# Tuning a helical minibinder against a helix-turn-helix regulator

The target is a helix-turn-helix transcriptional regulator from Bacteroidaceae, or possibly one domain of it: MDIGNAIKLLRKRKDISQKELSNLCGISANALCSIESGGTFPSKSTIAKICNALKIPESYLLLFSISEEDIPENKRILYKTLCESIKEDLIQNL

The starting design is a 63-residue minibinder: SAVKELLEIVGAAFERFMRERGEGDDEDDEEWRRLFKELMKLAEPLARRWLRRRGARRLAAAQ

Folding the sequences together gives this model.
């Protein structure tokens, strides 16, 4: 799962800078940068703070964190046709 | 069905995530299980919404 990329994607969709999001979460800008790049895996508490600041359910962040690498090869076409479409639809309505 | 297929995708991702985390504490693992269950509850409304939008896109493309 790529939680860092999901955070970056959703933050950019909400037009929020890394500095602004880190301030809202009570973490340093360097900590958020490390999380988004995949250098640090966020705690559940940090995930809750990020989702509160972005005004999204944590389950949505989890959905956006699922990537093709998480999926067995025999289901990757299904992932691309179903799951990526669902994510695209949700992001347009955020 | 699209609901079943979305559940399979989420389930596969959950299994892989829990396996690759290695040893977490029981409380942290339980919080992750709870969150995946919440995502699974969304499978039906998300799949139904996707089906409606897919139908709309196909109709528009046929024109």

All structures and outcomes here are computed predictions, with nothing measured at the bench.

Two binder helices cover a largely hydrophobic site. Target Met1, Phe41 and Leu62 lie toward one end and target Leu78, Tyr79, Leu82 and Ile86 toward the other, with the target's charged Lys44, Asp70, Lys75 and Asp89 around them. Each variant carries three substitutions in the binder and is compared with the baseline, the best design so far.

## Anchors along the two helices

The first variant combines E5A, I9L and W32M, and the modelled interface deteriorates sharply. In the baseline, binder Glu5 and Ile9 rest against target Leu78, while binder Trp32 spans target Ile3, Phe41, Lys44, Ile47 and Leu62. Methionine may be too narrow to replace that broad ring, but the variant cannot be placed reliably, so its contacts are unknown.

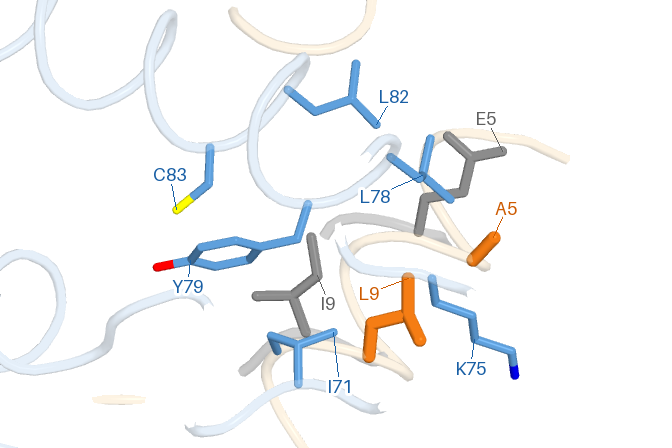
I9L and E5A near target Lys75, Leu78, Tyr79 and Cys83, with old side chains in gray, new ones in orange and target residues in blue. Only one of the repeated predictions is pictured each time, with dashes for its possible hydrogen bonds; some don't hold up in repeat predictions, and the text doesn't count them.

E5N, R16A and L42K are predicted to be very damaging, leaving no dependable binding mode. Alanine cannot make the hydrogen bond that binder Arg16 donates to the backbone of target Glu69, and lysine puts a charge where binder Leu42 meets target Tyr60. Either could contribute, as could shortening binder Glu5.

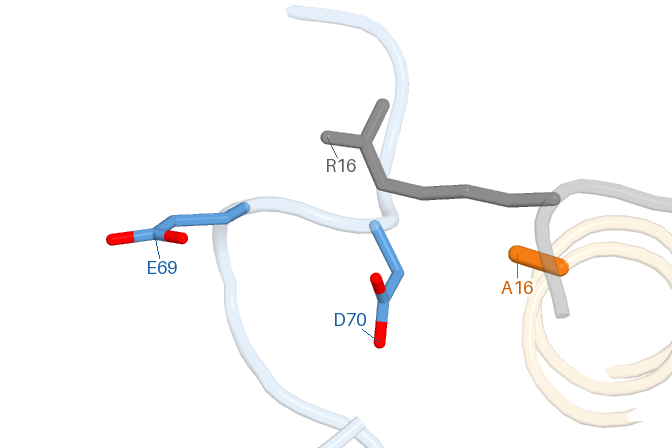
R16A beside target Glu69 and Asp70.

With A12V, L46R and R49V, the modelled interface becomes much worse and the binder's position is uncertain. Binder Leu46 normally covers target Ile86 and Leu90, and binder Arg49 pairs with target Asp89. The substitutions probably mismatch both spots, offering charge to a nonpolar patch and hydrocarbon to an acid. Binder Val12 also adds bulk where alanine meets target Pro72.

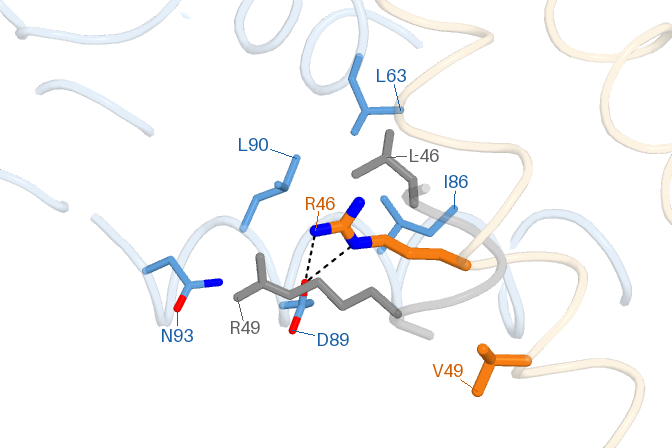
L46R and R49V near target Ile86, Asp89 and Leu90.

## Around target Tyr79 and Ile86

L6F, A12E and R21H are predicted to be advantageous. Where binder Leu6 reaches only target Ile86, Phe6 also engages target Tyr79, Leu82 and Cys83, suggesting that the ring fills this hydrophobic pocket better. Binder His21 sits against target Phe41, which arginine only grazed, while binder Glu12 gives up alanine's contact with target Pro72.

The binder also shifts. Its Glu5 leaves target Leu78 to form a salt bridge with target Lys75 and a hydrogen bond to target Tyr79. The gain cannot be assigned to one substitution, and all three enter the new baseline.

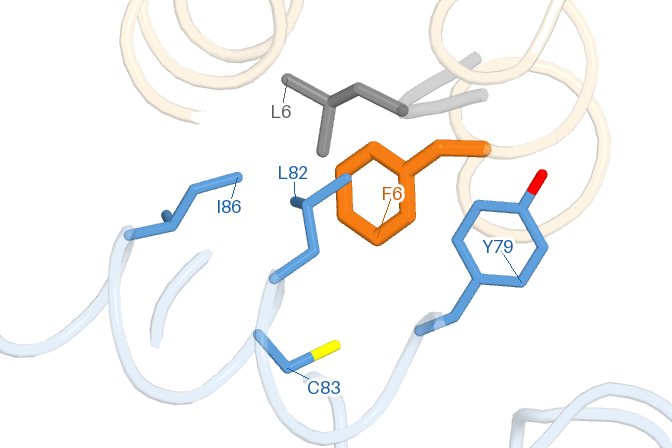
L6F among target Tyr79, Leu82, Cys83 and Ile86.

Next come V10Y, L35E and L46R, and the modelled interface deteriorates severely. Binder Leu35 lies against target Glu58 and Leu62, so a glutamate there may be repelled. Tyrosine may crowd target Leu63 and Ile66, and arginine again replaces the leucine covering target Ile86 and Leu90. No trustworthy arrangement emerges to test these ideas.

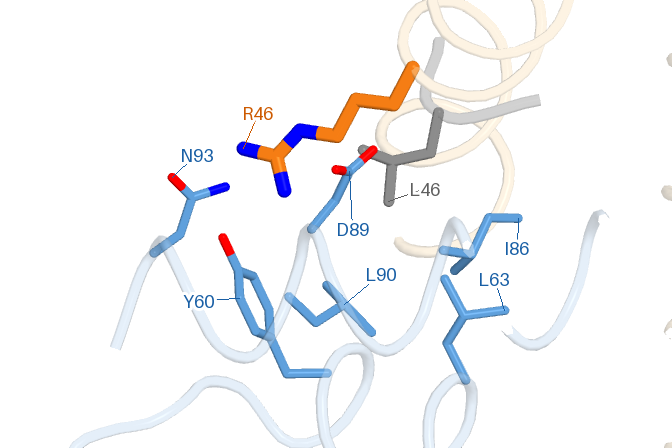
L46R near target Ile86, Asp89 and Leu90, with the variant superimposed on the baseline's pose.

## The patch at target Met1 and Phe41

F14H, R16K and F17M are predicted to be tolerated, with essentially no net change. Binder Met17 keeps phenylalanine's contacts with target Met1, Phe41 and Leu62, though not Ile3, so a flexible nonpolar chain appears adequate here. Binder His14 meets target Leu62 more loosely than Phe14 does, and binder Lys16 loses an already faint contact with target Asp70. The baseline stays as it is.

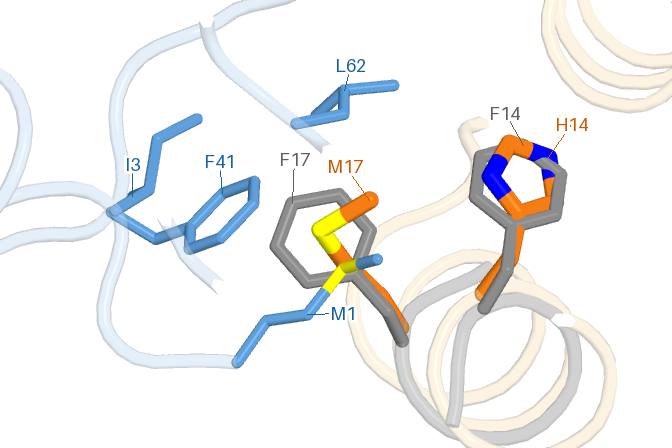
F17M and F14H beside target Met1, Ile3, Phe41 and Leu62.

For E5D, F17Y and A47S, the predicted damage is large, and the binder finds no clear position. Aspartate may be too short to reproduce binder Glu5's bonds to target Lys75 and Tyr79. The other substitutions bring hydroxyls to nonpolar surfaces around target Phe41 and Leu82, where burying them without partners could be costly.

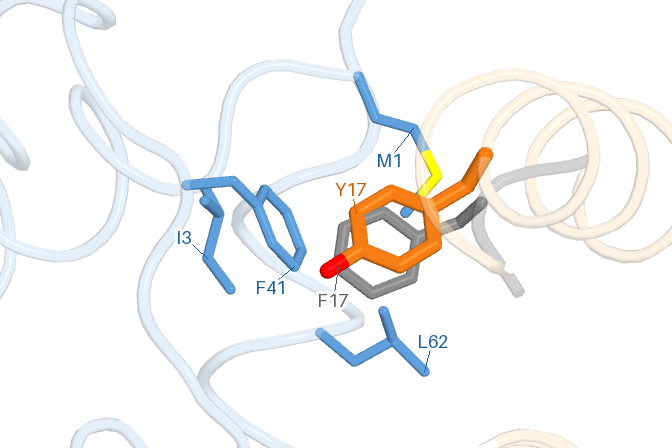
F17Y beside target Met1, Ile3, Phe41 and Leu62.

## The charged rim and its neighbours

The modelled interface deteriorates greatly with R49Q, W50F and R53K. Binder Lys53 keeps the salt bridge to target Asp89 but lacks arginine's hydrogen bond to target Ser85. Binder Phe50 contacts target Ile86 instead of Leu78, and binder Gln49 only brushes target Asn93. The binder shifts, and its Glu5 loses target Lys75 and Tyr79, illustrating how changes on one helix can disturb the other.

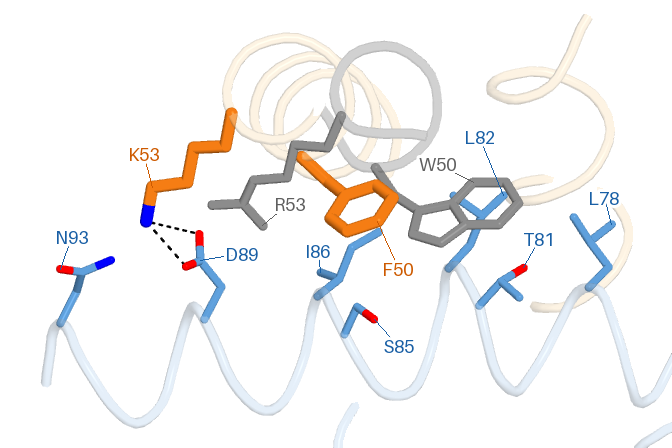
W50F and R53K near target Leu78, Leu82, Ser85 and Asp89.

A2M, E5A and R16K are predicted to be strongly damaging. Binder Ala5 rests on target Leu78 and cannot make glutamate's polar bonds. As the binder moves, its positions 2 and 6 also lose target Tyr79. Closer contact between binder Lys16 and target Asp70 apparently does not compensate.

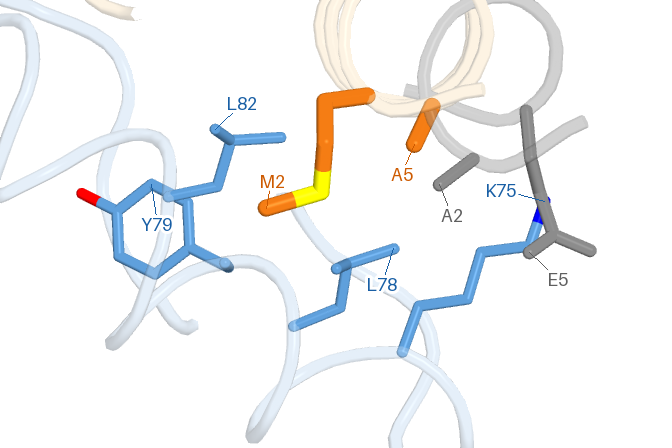
E5A and A2M near target Lys75, Leu78, Tyr79 and Leu82.

Combining I9M, A13E and E31A makes the modelled interface far worse, with no reliable placement. Binder Ala13 sits against target Met1 and Asp70, where glutamate could bring both crowding and repulsion. The variant also removes binder Glu31's salt bridge with target Lys44 and replaces the branched isoleucine fitted against target Ile71, Pro72 and Tyr79.

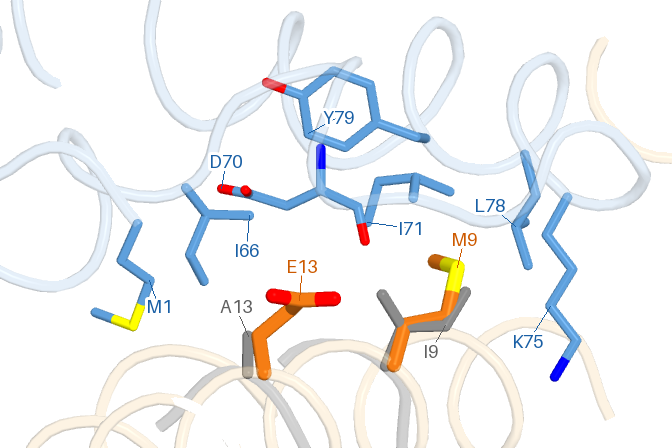
I9M and A13E near target Met1, Asp70, Ile71 and Tyr79.

Together, A2L, E5A and E31A are predicted to be highly damaging. Binder Leu2 only skims target Leu78 and Leu82, and the alanines give up salt bridges to target Lys75 and Lys44. The binder shifts and its Phe6 loses target Tyr79, as in the previous E5A variant. That repetition suggests binder Glu5 helps hold the first helix in register.

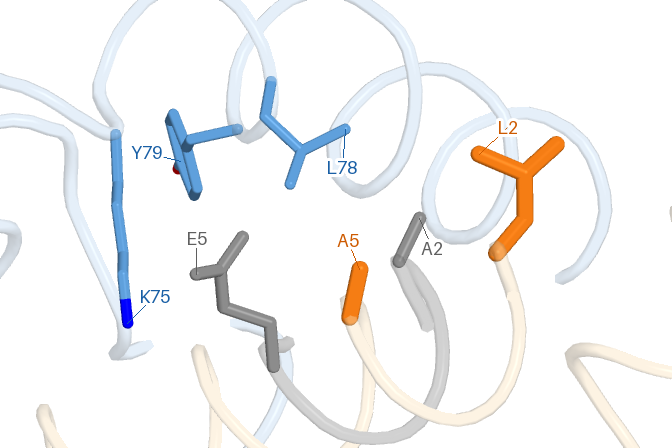
E5A and A2L beside target Lys75, Leu78 and Tyr79.

## Across the hydrophobic face

With A2M, F17M and L42A, the modelled interface improves. Binder Ala2 lay against target Tyr79; Met2 reaches target Leu78 and makes a backbone hydrogen bond to that tyrosine. Binder Met17 retains target Met1 and Phe41 while giving up Ile3 and Leu62. Its flexibility may let neighbours settle, since binder Phe14 gains target Met1, and binder Met18 and Trp32 gain target Phe41.

Binder Ala42 loses most of leucine's contact with target Ser59, Tyr60, Leu63 and Leu90, so its own contacts do not explain the gain. All three substitutions are carried forward. A2M also appeared in a much worse variant that lacked Glu5, a reminder that a group's outcome is not a verdict on each member.

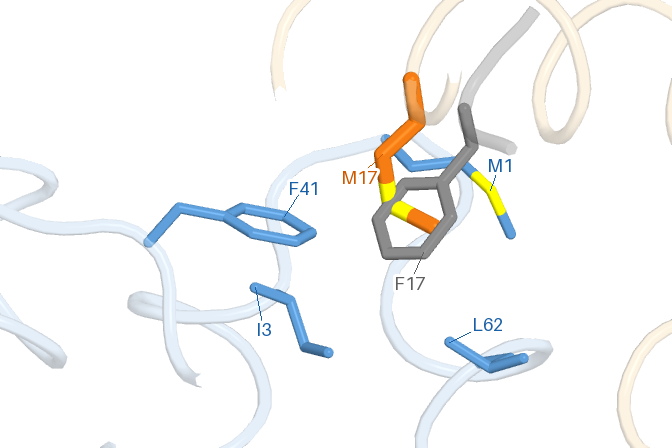
F17M among target Met1, Ile3, Phe41 and Leu62.

F6L, M17R and L39V are predicted to be severely damaging, and the complex is left ill defined. The smaller side chains probably underfill the pocket around binder Phe6 and the space where binder Leu39 meets target Leu62 and Leu63. Arginine also brings a charge to the nonpolar side chains of target Met1 and Phe41.

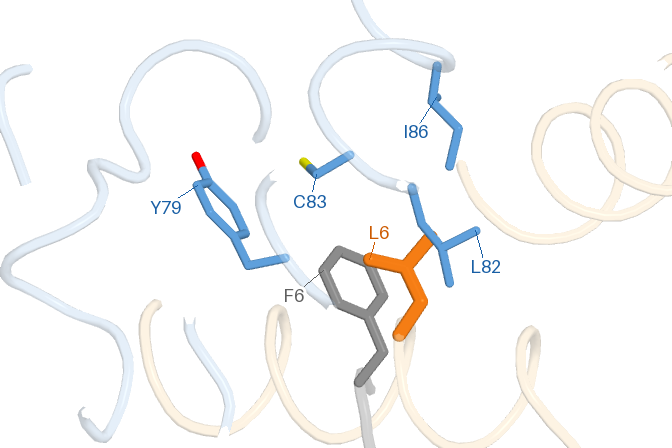
F6L among target Tyr79, Leu82, Cys83 and Ile86.

The modelled interface deteriorates under M17F, E38R and A42L. Binder Leu42 regains its broad contact, while binder Arg38, like glutamate, hardly reaches target Ser59. Binder Phe17 still meets target Met1 and Phe41, but binder Phe14 and Met18 lose their hold on that patch. This supports the pairing of Met17 and Ala42 in the binder, although a cost from E38R cannot be excluded.

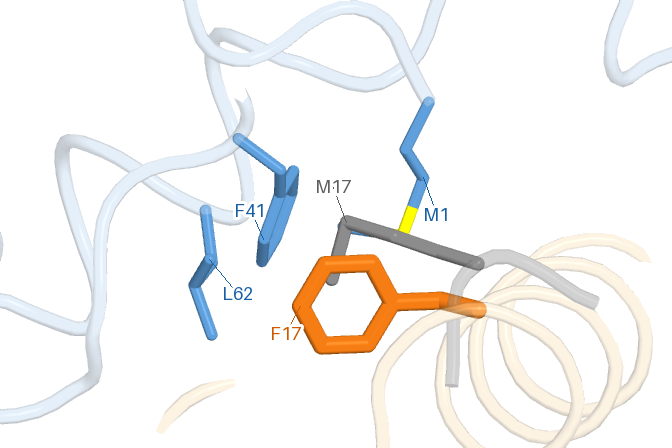
M17F beside target Met1, Phe41 and Leu62.

For M2L, W32M and W50F, heavy damage is predicted, with no credible docking arrangement. In the baseline, binder Trp32 covers target Phe41, Lys44 and Ile47, and binder Trp50 covers target Leu78, Leu82 and Ser85. Shrinking both plausibly loosens the two ends of the interface, while the effect of M2L cannot be separated.

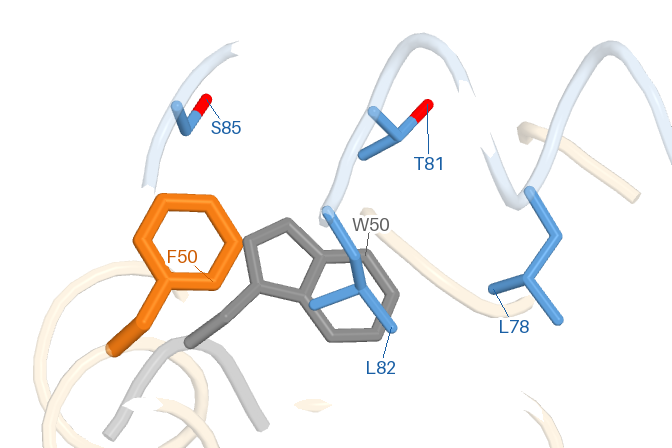
W50F near target Leu78, Thr81, Leu82 and Ser85.

F14Y, E38N and A43V are predicted to be damaging. Binder Tyr14 keeps target Met1 and Leu62, binder Asn38 remains at the fringe of target Ser59, and binder Val43 meets target Leu63 more fully than alanine. These local contacts do not explain the decline, though farther away binder Met2 loses its backbone hydrogen bond to target Tyr79.

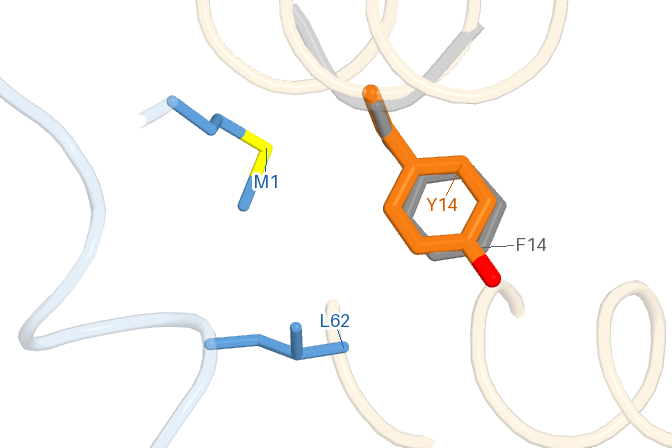
F14Y beside target Met1 and Leu62.

## The whole interface

The best design carries A2M, L6F, A12E, F17M, R21H and L42A. Its interface is confidently modelled and predicted to be far better than the starting one.

Its sequence is: SMVKEFLEIVGEAFERMMREHGEGDDEDDEEWRRLFKELMKAAEPLARRWLRRRGARRLAAAQ

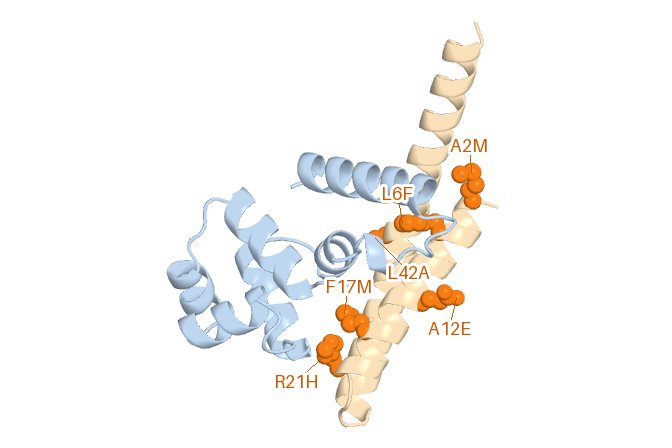
The final complex, with the target in pale blue, the binder in pale orange and side chains that differ from the start as orange spheres.

Because substitutions come in groups, preferences at single positions remain inferences. The predictions favor large aromatic anchors on the binder: Phe6 between target Tyr79 and Ile86, Trp32 by target Phe41, and Trp50 over target Leu82. Between them, they favor aliphatic side chains at binder positions 9, 35, 39 and 46, and small ones at 13 and 47. The patch at target Met1 and Phe41 appears to suit a flexible binder Met17 flanked by Phe14, Met18 and His21, while binder position 42 can be as small as alanine.

At the rim, the predictions favor binder Glu5 for target Lys75 and Tyr79, and binder arginines at 49 and 53 for target Asp89. They argue against adding charge to the hydrophobic face, placing acids beside target Glu58 or Asp70, shrinking the aromatic anchors, or shortening binder Glu5.